Researcher: The target is an LBP/BPI/CETP family protein from Burkholderia: MTQEKNSRFGVVPYEGPVYQAARIQPDDAVLGLDVHITARGANRSTGFHVFLRIDPAQIAPPELDFVNLPPTGIVAQVIVPLSVSTTLKYPLNVEFVTIHDARGSHRVPIERILAANAA

The starting nanobody is: EVQLLESGGGLVQAGDSLRLSCAASGRTIINLTMGWFRQAPGKEREFVAAIIGIEGSTYYADSVKGRFTISRDNAKNTVYLQMNSLKPEDTAIYYCAASLLLLSSLYNDPDLYDYWGQGTQVTVSS

Predicted starting complex, target first:
């Protein structure tokens, strides 16, 4: 993987991120998996902007970037939990979500759950 | 690699309706943030509406709430902007945009959109 400057991914969080991915029951008639993806961790201060972003280089299946942008102004110096999640449509035969971050690329298994919080 | 092509603009009278279309190619839009922005002469590009992610949550600028509706047809890979009760102040070039960011609160920032159409002119005469 070509590492761009810290601006692509921002900085490594104080803790994590820890990624989870789970399939959920689809809400519509479009064929494919609904996959709920979560990144959790913590930052060393308030004021971070945290995103999941679709990797522009990969179309099928989609791959994600975890982006942790540091604050630009005055912040409180406390440990602040971070949590971002989204639900994406994936092809039926995909078993992993690939997530890129400032430390590299991670293959996150898509797990089964009976119910999901995405309603 | 996402190409966006707007259509449906034109010259109308105040009070009229128009429907803009944005046909997307290169990537399916179901996972994306899709937005409409507009730019009047001599003004900065401003947010109009967004439709976000698989759930299709919608968001609107205050100036268009209740008059404009964003929607999409995932099978046609197309986003629409239904514009009702048009006013001269709505005169602008309307741009379709797509973001690879899975936005929750920054959908109104044009700098966070990666792909843009060429725009379609909407002119509302009094």
């Amino acid at each position: 993987m070509t590492q761009e400057k810290n601006s692509r991914f921002g900085v490594v969080p104080y803790e994590g991120p820890v990624y989870q991915a789970a399939r959920i029951q689809p809400d519509d008639a479009v064929l494919g998996l609904d996959v709920h993806i979560t990144a959790r961790g913590a930052n060393r201060s308030t004021g971070f902007h945290v995103f999941l972003r679709i990797d522009p280089a990969q179309i099928a299946p989609p791959e994600l970037d975890f982006v942790n942008l540091p604050p630009t102004g005055i912040v409180a110096q406390v440990i602040v939990p971070l949590s971002v999640s989204t639900t994406l449509k994936y092809p039926l035969n995909v078993e992993f979500v690939t997530i890129h971050d400032a430390r590299g690329s991670h293959r996150v298994p898509i797990e089964r759950i009976l119910a999901a919080n995405a309603a | 690699e996402v190409q966006l092509l707007e259509s449906g603009g034109g010259l109308v009278q105040a009070g009229d309706s128009l429907r803009l279309s944005c046909a997307a190619s290169g990537r399916t839009i179901i996972n994306l943030t899709m937005g409409w922005f507009r730019q009047a002469p001599g003004k900065e590009r401003e947010f109009v509406a967004a439709i976000i992610g698989i759930e299709g949550s919608t968001y609107y600028a205050d100036s268009v709430k209740g008059r404009f509706t964003i929607s999409r047809d995932n099978a046609k890979n197309t986003v629409y902007l239904q514009m009702n009760s048009l006013k001269p102040e709505d005169t602008a070039i309307y741009y379709c945009a797509a973001s690879l960011l899975l936005l929750s609160s920054l959908y109104n920032d044009p700098d966070l959109y990666d792909y843009w159409g060429q725009g379609t002119q909407v002119t509302v005469s009094s």

Modeller: All structures and binding effects discussed here are computed predictions, not measurements.

Researcher: Binder Leu101, in the CDR3 loop, rests against Phe51 and Arg53 on a target strand. Is binding enhanced by the Leu101 to His variant?

Modeller: No, predicted binding is greatly diminished, and the starting design remains the current lead. No reliable bound arrangement emerges. Histidine may be too polar or the wrong shape for the surface formed by Phe51 and the hydrocarbon stem of Arg53.

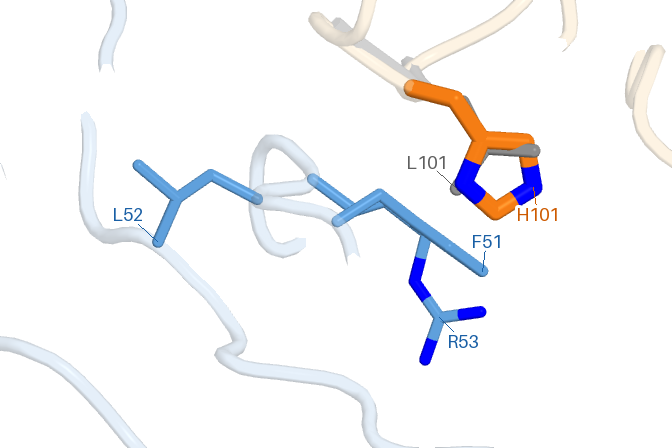
Binder Leu101 (gray) to His (orange), with target Phe51, Leu52 and Arg53 in blue. Here and below, any dashes link polar atoms that lie close in one sampled model; the description keeps to bonds found in a majority of the models.

Researcher: In CDR3, Leu102 makes a backbone hydrogen bond with target Leu52 and touches the target's Leu52, Ile54, Thr86 and Leu88, while binder Leu106 meets target Phe51. Would Leu102 to Phe with Leu106 to Met make the binder better?

Modeller: Probably, yes. Predicted binding improves, and this becomes the current lead. Phe102 keeps the leucine's contacts and adds target Arg53, and Met106 adds target His49, though binder Ile30 leaves target Lys89. The ring may fill the largely hydrophobic space between the strands better, but this design cannot separate the two substitutions.

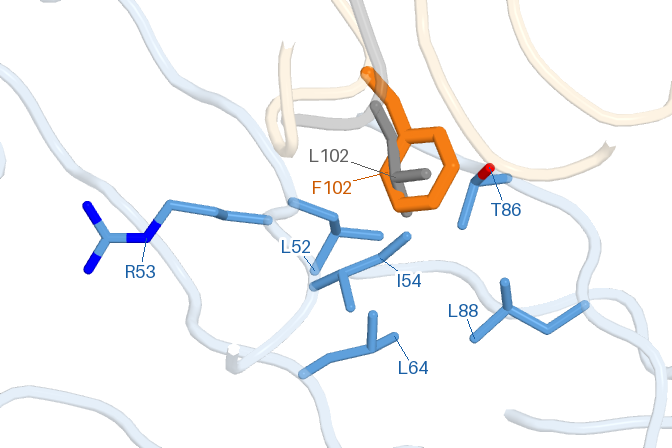
Leu102 to Phe, with target Leu52, Ile54, Thr86 and Leu88.

Researcher: Does Phe102 to Gln, replacing that ring between target Leu52 and Leu88, disrupt association?

Modeller: Yes, modelled association is severely disrupted. Gln102 only grazes target Thr86 and loses the backbone bond. A new hydrogen bond from binder Arg27 to the backbone of target Asp55 does not compensate. A polar amide is probably costly to bury here.

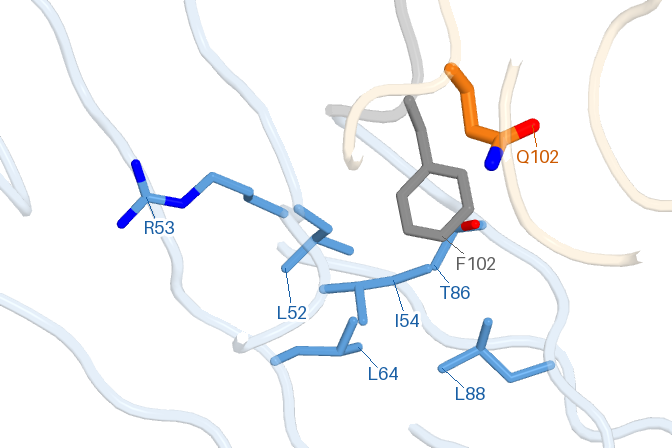
Phe102 to Gln, with target Leu52, Ile54, Thr86 and Leu88.

Researcher: Tyr113, in CDR3, has no lasting contact with the target. Would Tyr113 to Phe be a step backward?

Modeller: Yes, predicted binding worsens greatly. Phe113 has no lasting contact either, so the interface doesn't explain it. The lost hydroxyl might help hold CDR3 in shape.

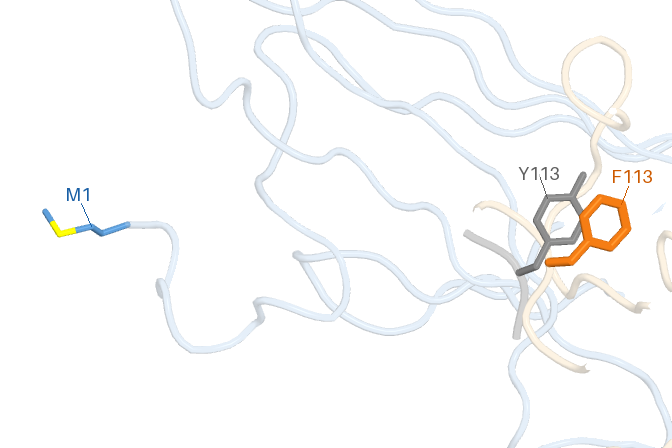
Tyr113 to Phe, with target Met1.

Researcher: Its neighbour Asp114 also lacks a stable target contact. Is binding enhanced by Asp114 to Ser?

Modeller: No, it is predicted to be sharply diminished, and the binder can no longer be placed with confidence. Perhaps the aspartate supports the base of the loop, though the contacts don't establish that.

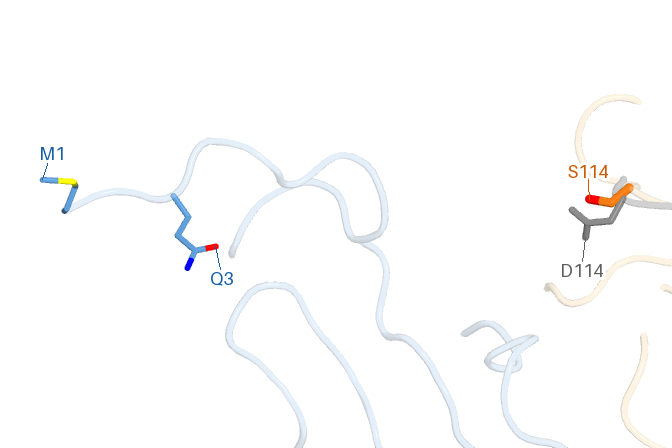
Asp114 to Ser, with target Met1 and Gln3.

Researcher: Ser104, in CDR3, doesn't consistently touch the target. Would Ser104 to His make the binder better?

Modeller: Probably, yes. Computed binding improves, so His104 joins Phe102 and Met106 in the current lead. It just brushes Ser85 on a target strand. The longer reach may help, but so faint a contact is an uncertain explanation.

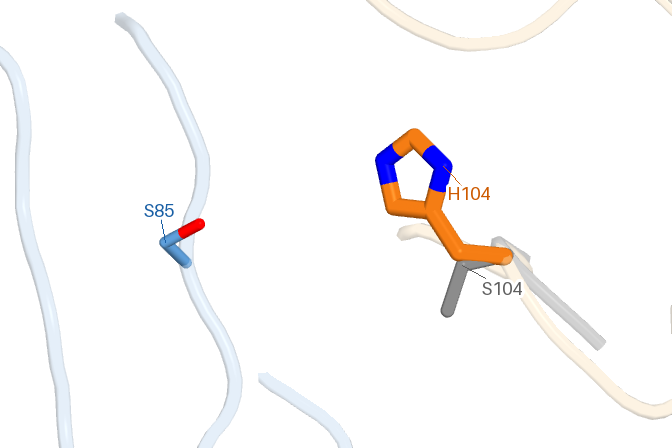
Ser104 to His, with target Ser85.

Researcher: Arg27, in CDR1, lightly touches target Ile54, Pro56 and Ile59, and Leu103, in CDR3, lies against target Phe51. Does Arg27 to Lys with Leu103 to Phe disrupt association?

Modeller: Yes, association is disrupted in the prediction, and neither is kept. Lys27 has no stable target contact, while Phe103 stays on Phe51 and binder Asp109 gains a salt bridge to target Arg8. Lysine's shorter reach or phenylalanine's bulk could be responsible.

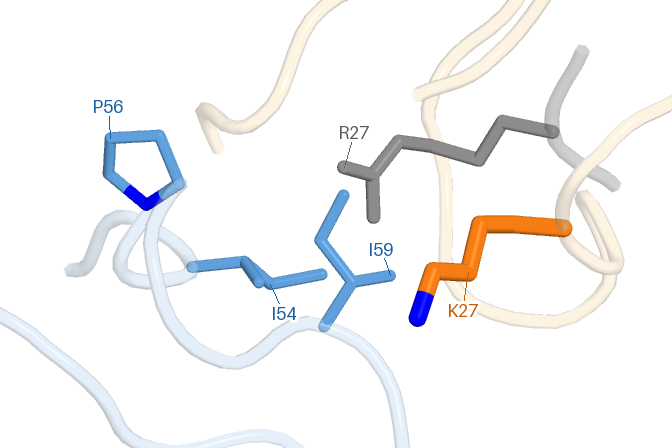
Arg27 to Lys, with target Ile54, Pro56 and Ile59.

Researcher: Binder Phe102 still bonds to target Leu52 and nestles against the target's Ile54, Thr86 and Leu88. Would Phe102 to Asn be a step backward?

Modeller: Yes, modelled binding is far worse. Asn102 hydrogen-bonds to Thr86 but gives up the packing and backbone bond, and binder Met106 leaves target Phe51. Binder Arg27 gains bonds to the backbone of target Asp55 and Gln58 and contact with Ile59. These apparently cannot replace a buried hydrophobic anchor.

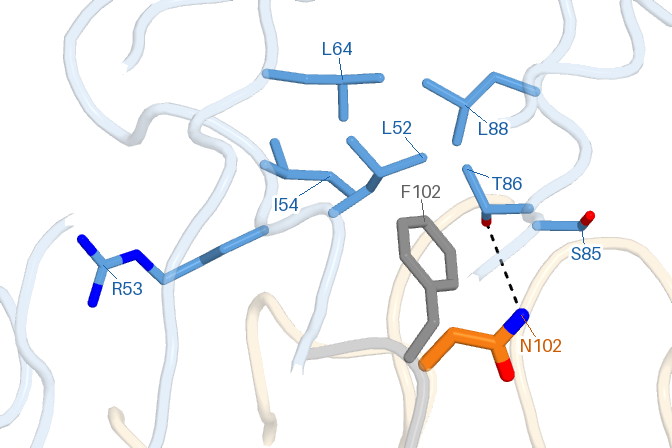
Phe102 to Asn, with target Leu52, Ile54, Thr86 and Leu88.

Researcher: Binder Met106 lies against target His49 and Phe51. Is binding enhanced by reverting Met106 to Leu?

Modeller: No, predicted binding is essentially unaltered, and Met106 stays. Leucine reaches the same residues, so either hydrophobic side chain seems adequate. This suggests that Phe102 supplied most of the earlier joint gain.

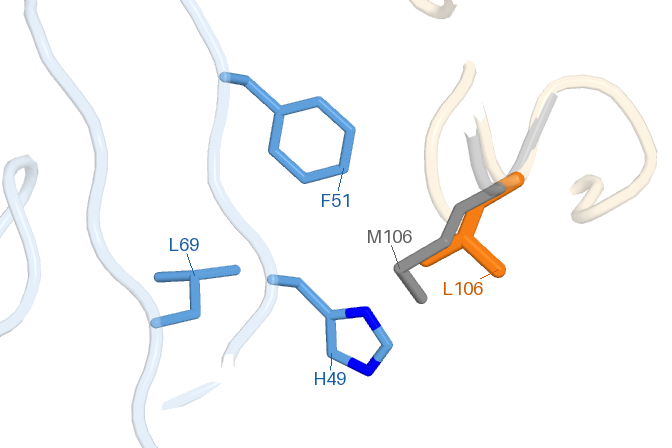
Met106 to Leu, with target His49, Phe51 and Leu69.

Researcher: At that same His49 and Phe51 patch, would Met106 to Asn make the binder better?

Modeller: Probably not; it looks far worse in the prediction. Asn106 keeps target Phe51 but loses His49. A short polar side chain likely covers these rings less well than methionine or leucine.

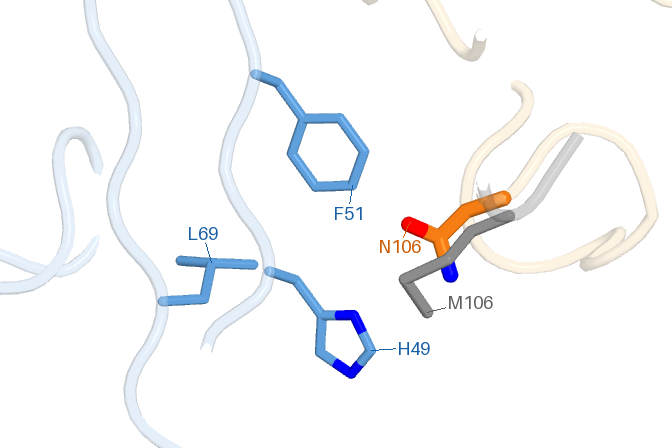
Met106 to Asn, with target His49, Phe51 and Leu69.

Researcher: Binder Leu101 still contacts target Phe51 and Arg53. Does Leu101 to Met disrupt association?

Modeller: Yes, computed association weakens. Methionine touches the same residues, so the contacts don't show why. Considering the histidine result too, the site may prefer leucine's compact branched shape as well as its hydrophobicity.

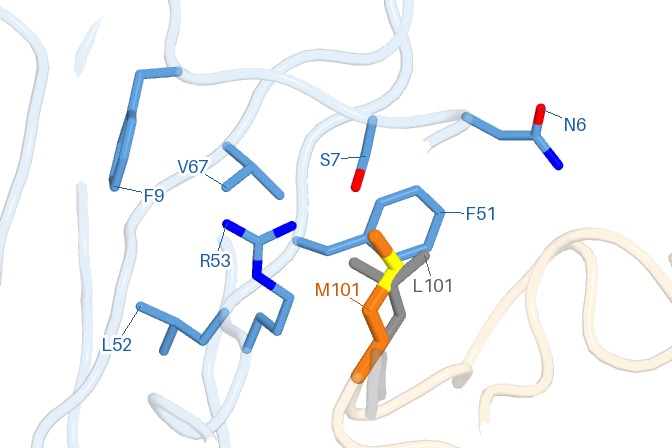
Leu101 to Met, with target Phe9, Phe51, Arg53 and Val67.

Researcher: Asp111, in CDR3, has no persistent target contact. Would Asp111 to Ser be a step backward?

Modeller: No, the prediction is more like standing still, and the current lead keeps Asp111. Serine doesn't engage the target either, so this charge seems dispensable.

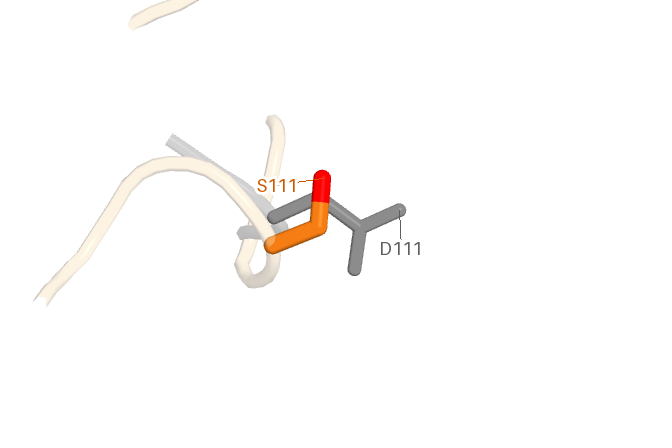
Asp111 to Ser, with no target residue close enough to draw.

Researcher: Binder Leu103 leans on target Phe51. Is binding enhanced by the Leu103 to Asn variant?

Modeller: No, modelled binding is diminished. Asn103 still meets Phe51, and binder Asp111 gains a salt bridge to target Arg8. An amide is probably a poorer partner than leucine for the nonpolar ring.

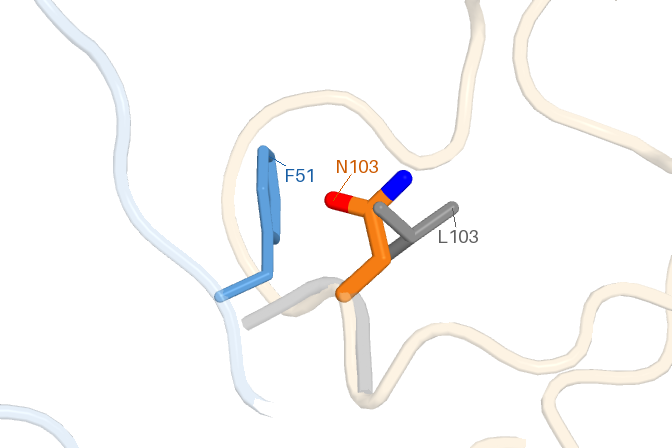
Leu103 to Asn, with target Phe51.

Researcher: With His104 now present, would Phe102 to Gln make the binder better? The phenylalanine contacts target Leu52, Ile54, Thr86 and Leu88.

Modeller: Probably not; predicted binding looks worse. Gln102 skims target Phe51 and Thr86, without the backbone bond to Leu52. Binder Asp109 and Asp111 form salt bridges to target Arg8, and binder Arg27 bonds to the backbone of target Asp55, but losing the anchor seems to outweigh these gains.

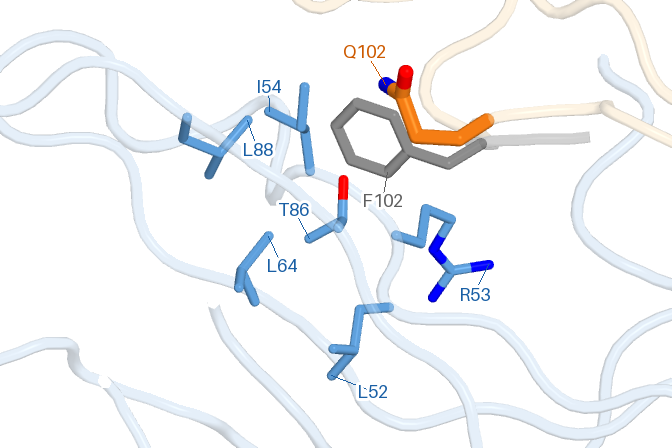
Phe102 to Gln, with target Leu52, Ile54, Thr86 and Leu88.

Researcher: Thr28, in CDR1, makes no stable target contact. Does Thr28 to Pro disrupt association?

Modeller: No, association is predicted to be promoted, and Pro28 enters the current lead. It makes no stable contact itself, but neighbouring Arg27 gains a hydrogen bond to the backbone of target Gln58. Proline restricts backbone motion, which may position the arginine against that target loop.

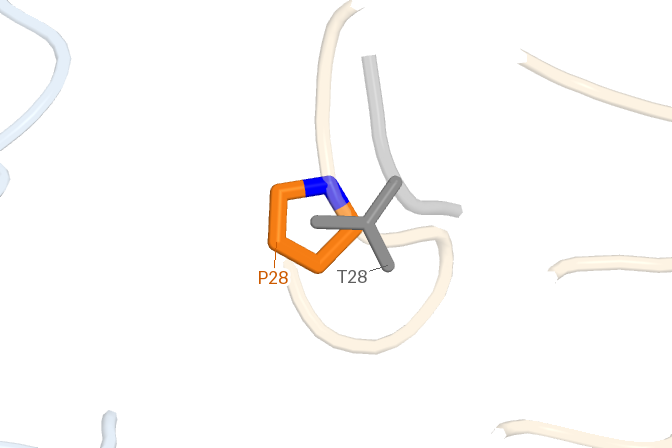
Thr28 to Pro, with no target residue close enough to draw.

Researcher: In CDR3, Leu101 sits on target Phe51 and Arg53, while Leu112 has no regular target contact. Would Leu101 to Phe with Leu112 to Gly be a step backward?

Modeller: Yes, computed binding worsens greatly, with no dependable placement of the binder. The ring may crowd the site, or glycine may loosen the loop; their effects can't be separated here.

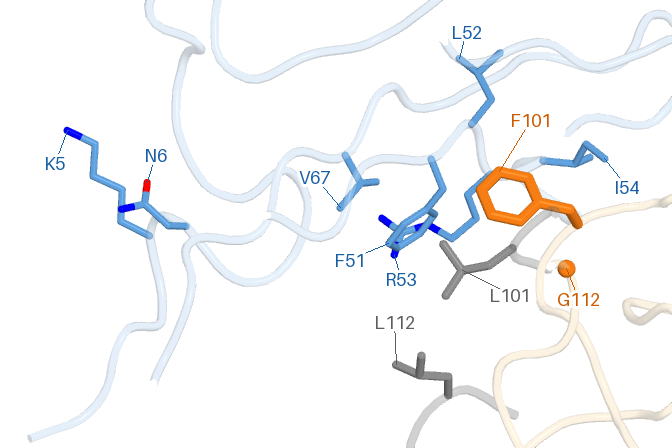
Leu101 to Phe and Leu112 to Gly, with target Phe51, Arg53 and Val67.

Researcher: In the current lead, Phe102 bonds to target Leu52 and touches the target's Leu52, Ile54 and Thr86. With Pro28 in place, is binding enhanced by Phe102 to Gln?

Modeller: No, predicted binding is greatly diminished. Gln102 makes only glancing contact with target Thr86 and Leu88, and binder Leu103 leaves target Phe51. Among other rearrangements, binder Asn31 trades target Ile54 for a bond to the backbone of Lys89. Again, the amide seems unable to anchor CDR3.

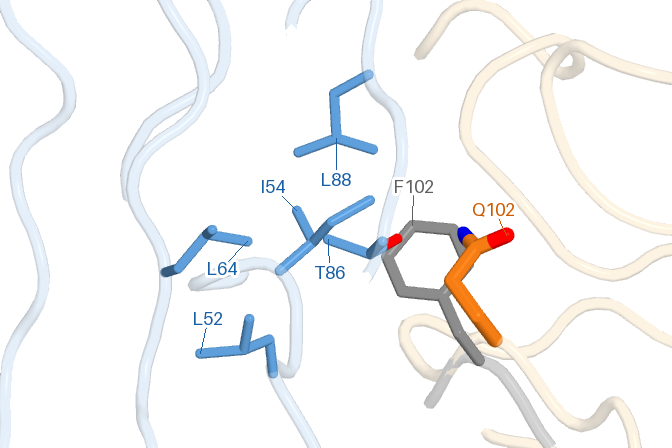
Phe102 to Gln, with target Leu52, Ile54, Thr86 and Leu88.

Researcher: Binder Arg27 hydrogen-bonds to the backbone of target Pro56 and Gln58. Would Arg27 to Thr make the binder better?

Modeller: Probably not; the prediction looks far worse. Thr27 instead touches target Ile59 and bonds to its backbone, and the binder shifts. Binder Phe102 gains target Leu88 but loses both its packing and backbone bond with Leu52. Threonine may be too short to hold the target loop while CDR3 stays seated.

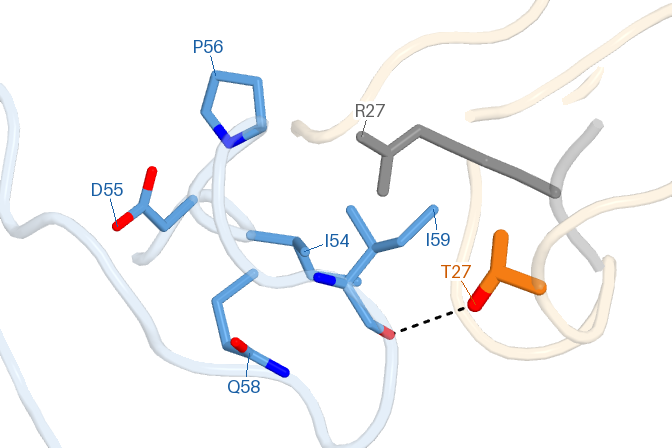
Arg27 to Thr, with target Pro56, Gln58 and Ile59.

Researcher: Which design is best overall?

Modeller: The one carrying Thr28 to Pro, Leu102 to Phe, Ser104 to His and Leu106 to Met. It is predicted to bind far better than the start, with a confidently modelled interface: EVQLLESGGGLVQAGDSLRLSCAASGRPIINLTMGWFRQAPGKEREFVAAIIGIEGSTYYADSVKGRFTISRDNAKNTVYLQMNSLKPEDTAIYYCAASLLFLHSMYNDPDLYDYWGQGTQVTVSS

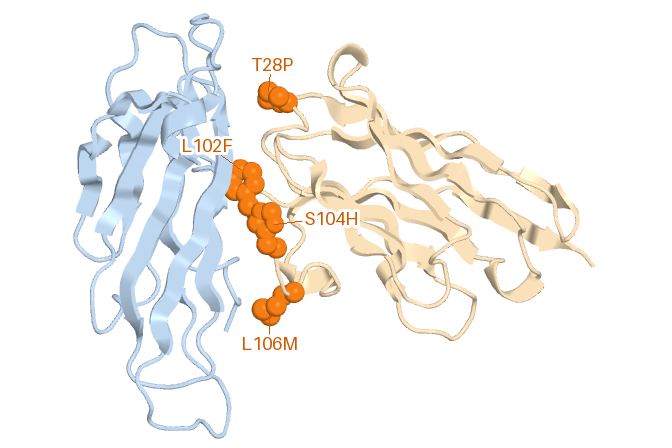
The final complex, with the target pale blue, the binder pale orange and side chains that differ from the start as orange spheres.

Researcher: What does this target want from a binder?

Modeller: The predictions favor a hydrophobic CDR3 laid along a target strand, with backbone hydrogen bonds from binder Leu100 to target Ile54 and from binder Phe102 to target Leu52. Position 102 wants a large nonpolar anchor, with phenylalanine the best of those tried. Around target Phe51, the preferred binder residues are leucine at 101 and 103, and methionine or leucine at 106. Histidine is favored over serine at 104.

In CDR1, they favor a long hydrogen-bond donor, Arg27, reaching the backbone of target Pro56 and Gln58, with Pro28 beside it. Binder Ile30, Asn31 and the CDR2 residue Ile54 cover the target strand from Thr87 to Lys89, though their preferences are untested.

They argue against polar amides at binder positions 102, 103 and 106, histidine or methionine at 101, and threonine at 27. Keep Tyr113 and Asp114 despite their lack of stable target contacts, and don't expect peripheral salt bridges to make up for a weakened hydrophobic core.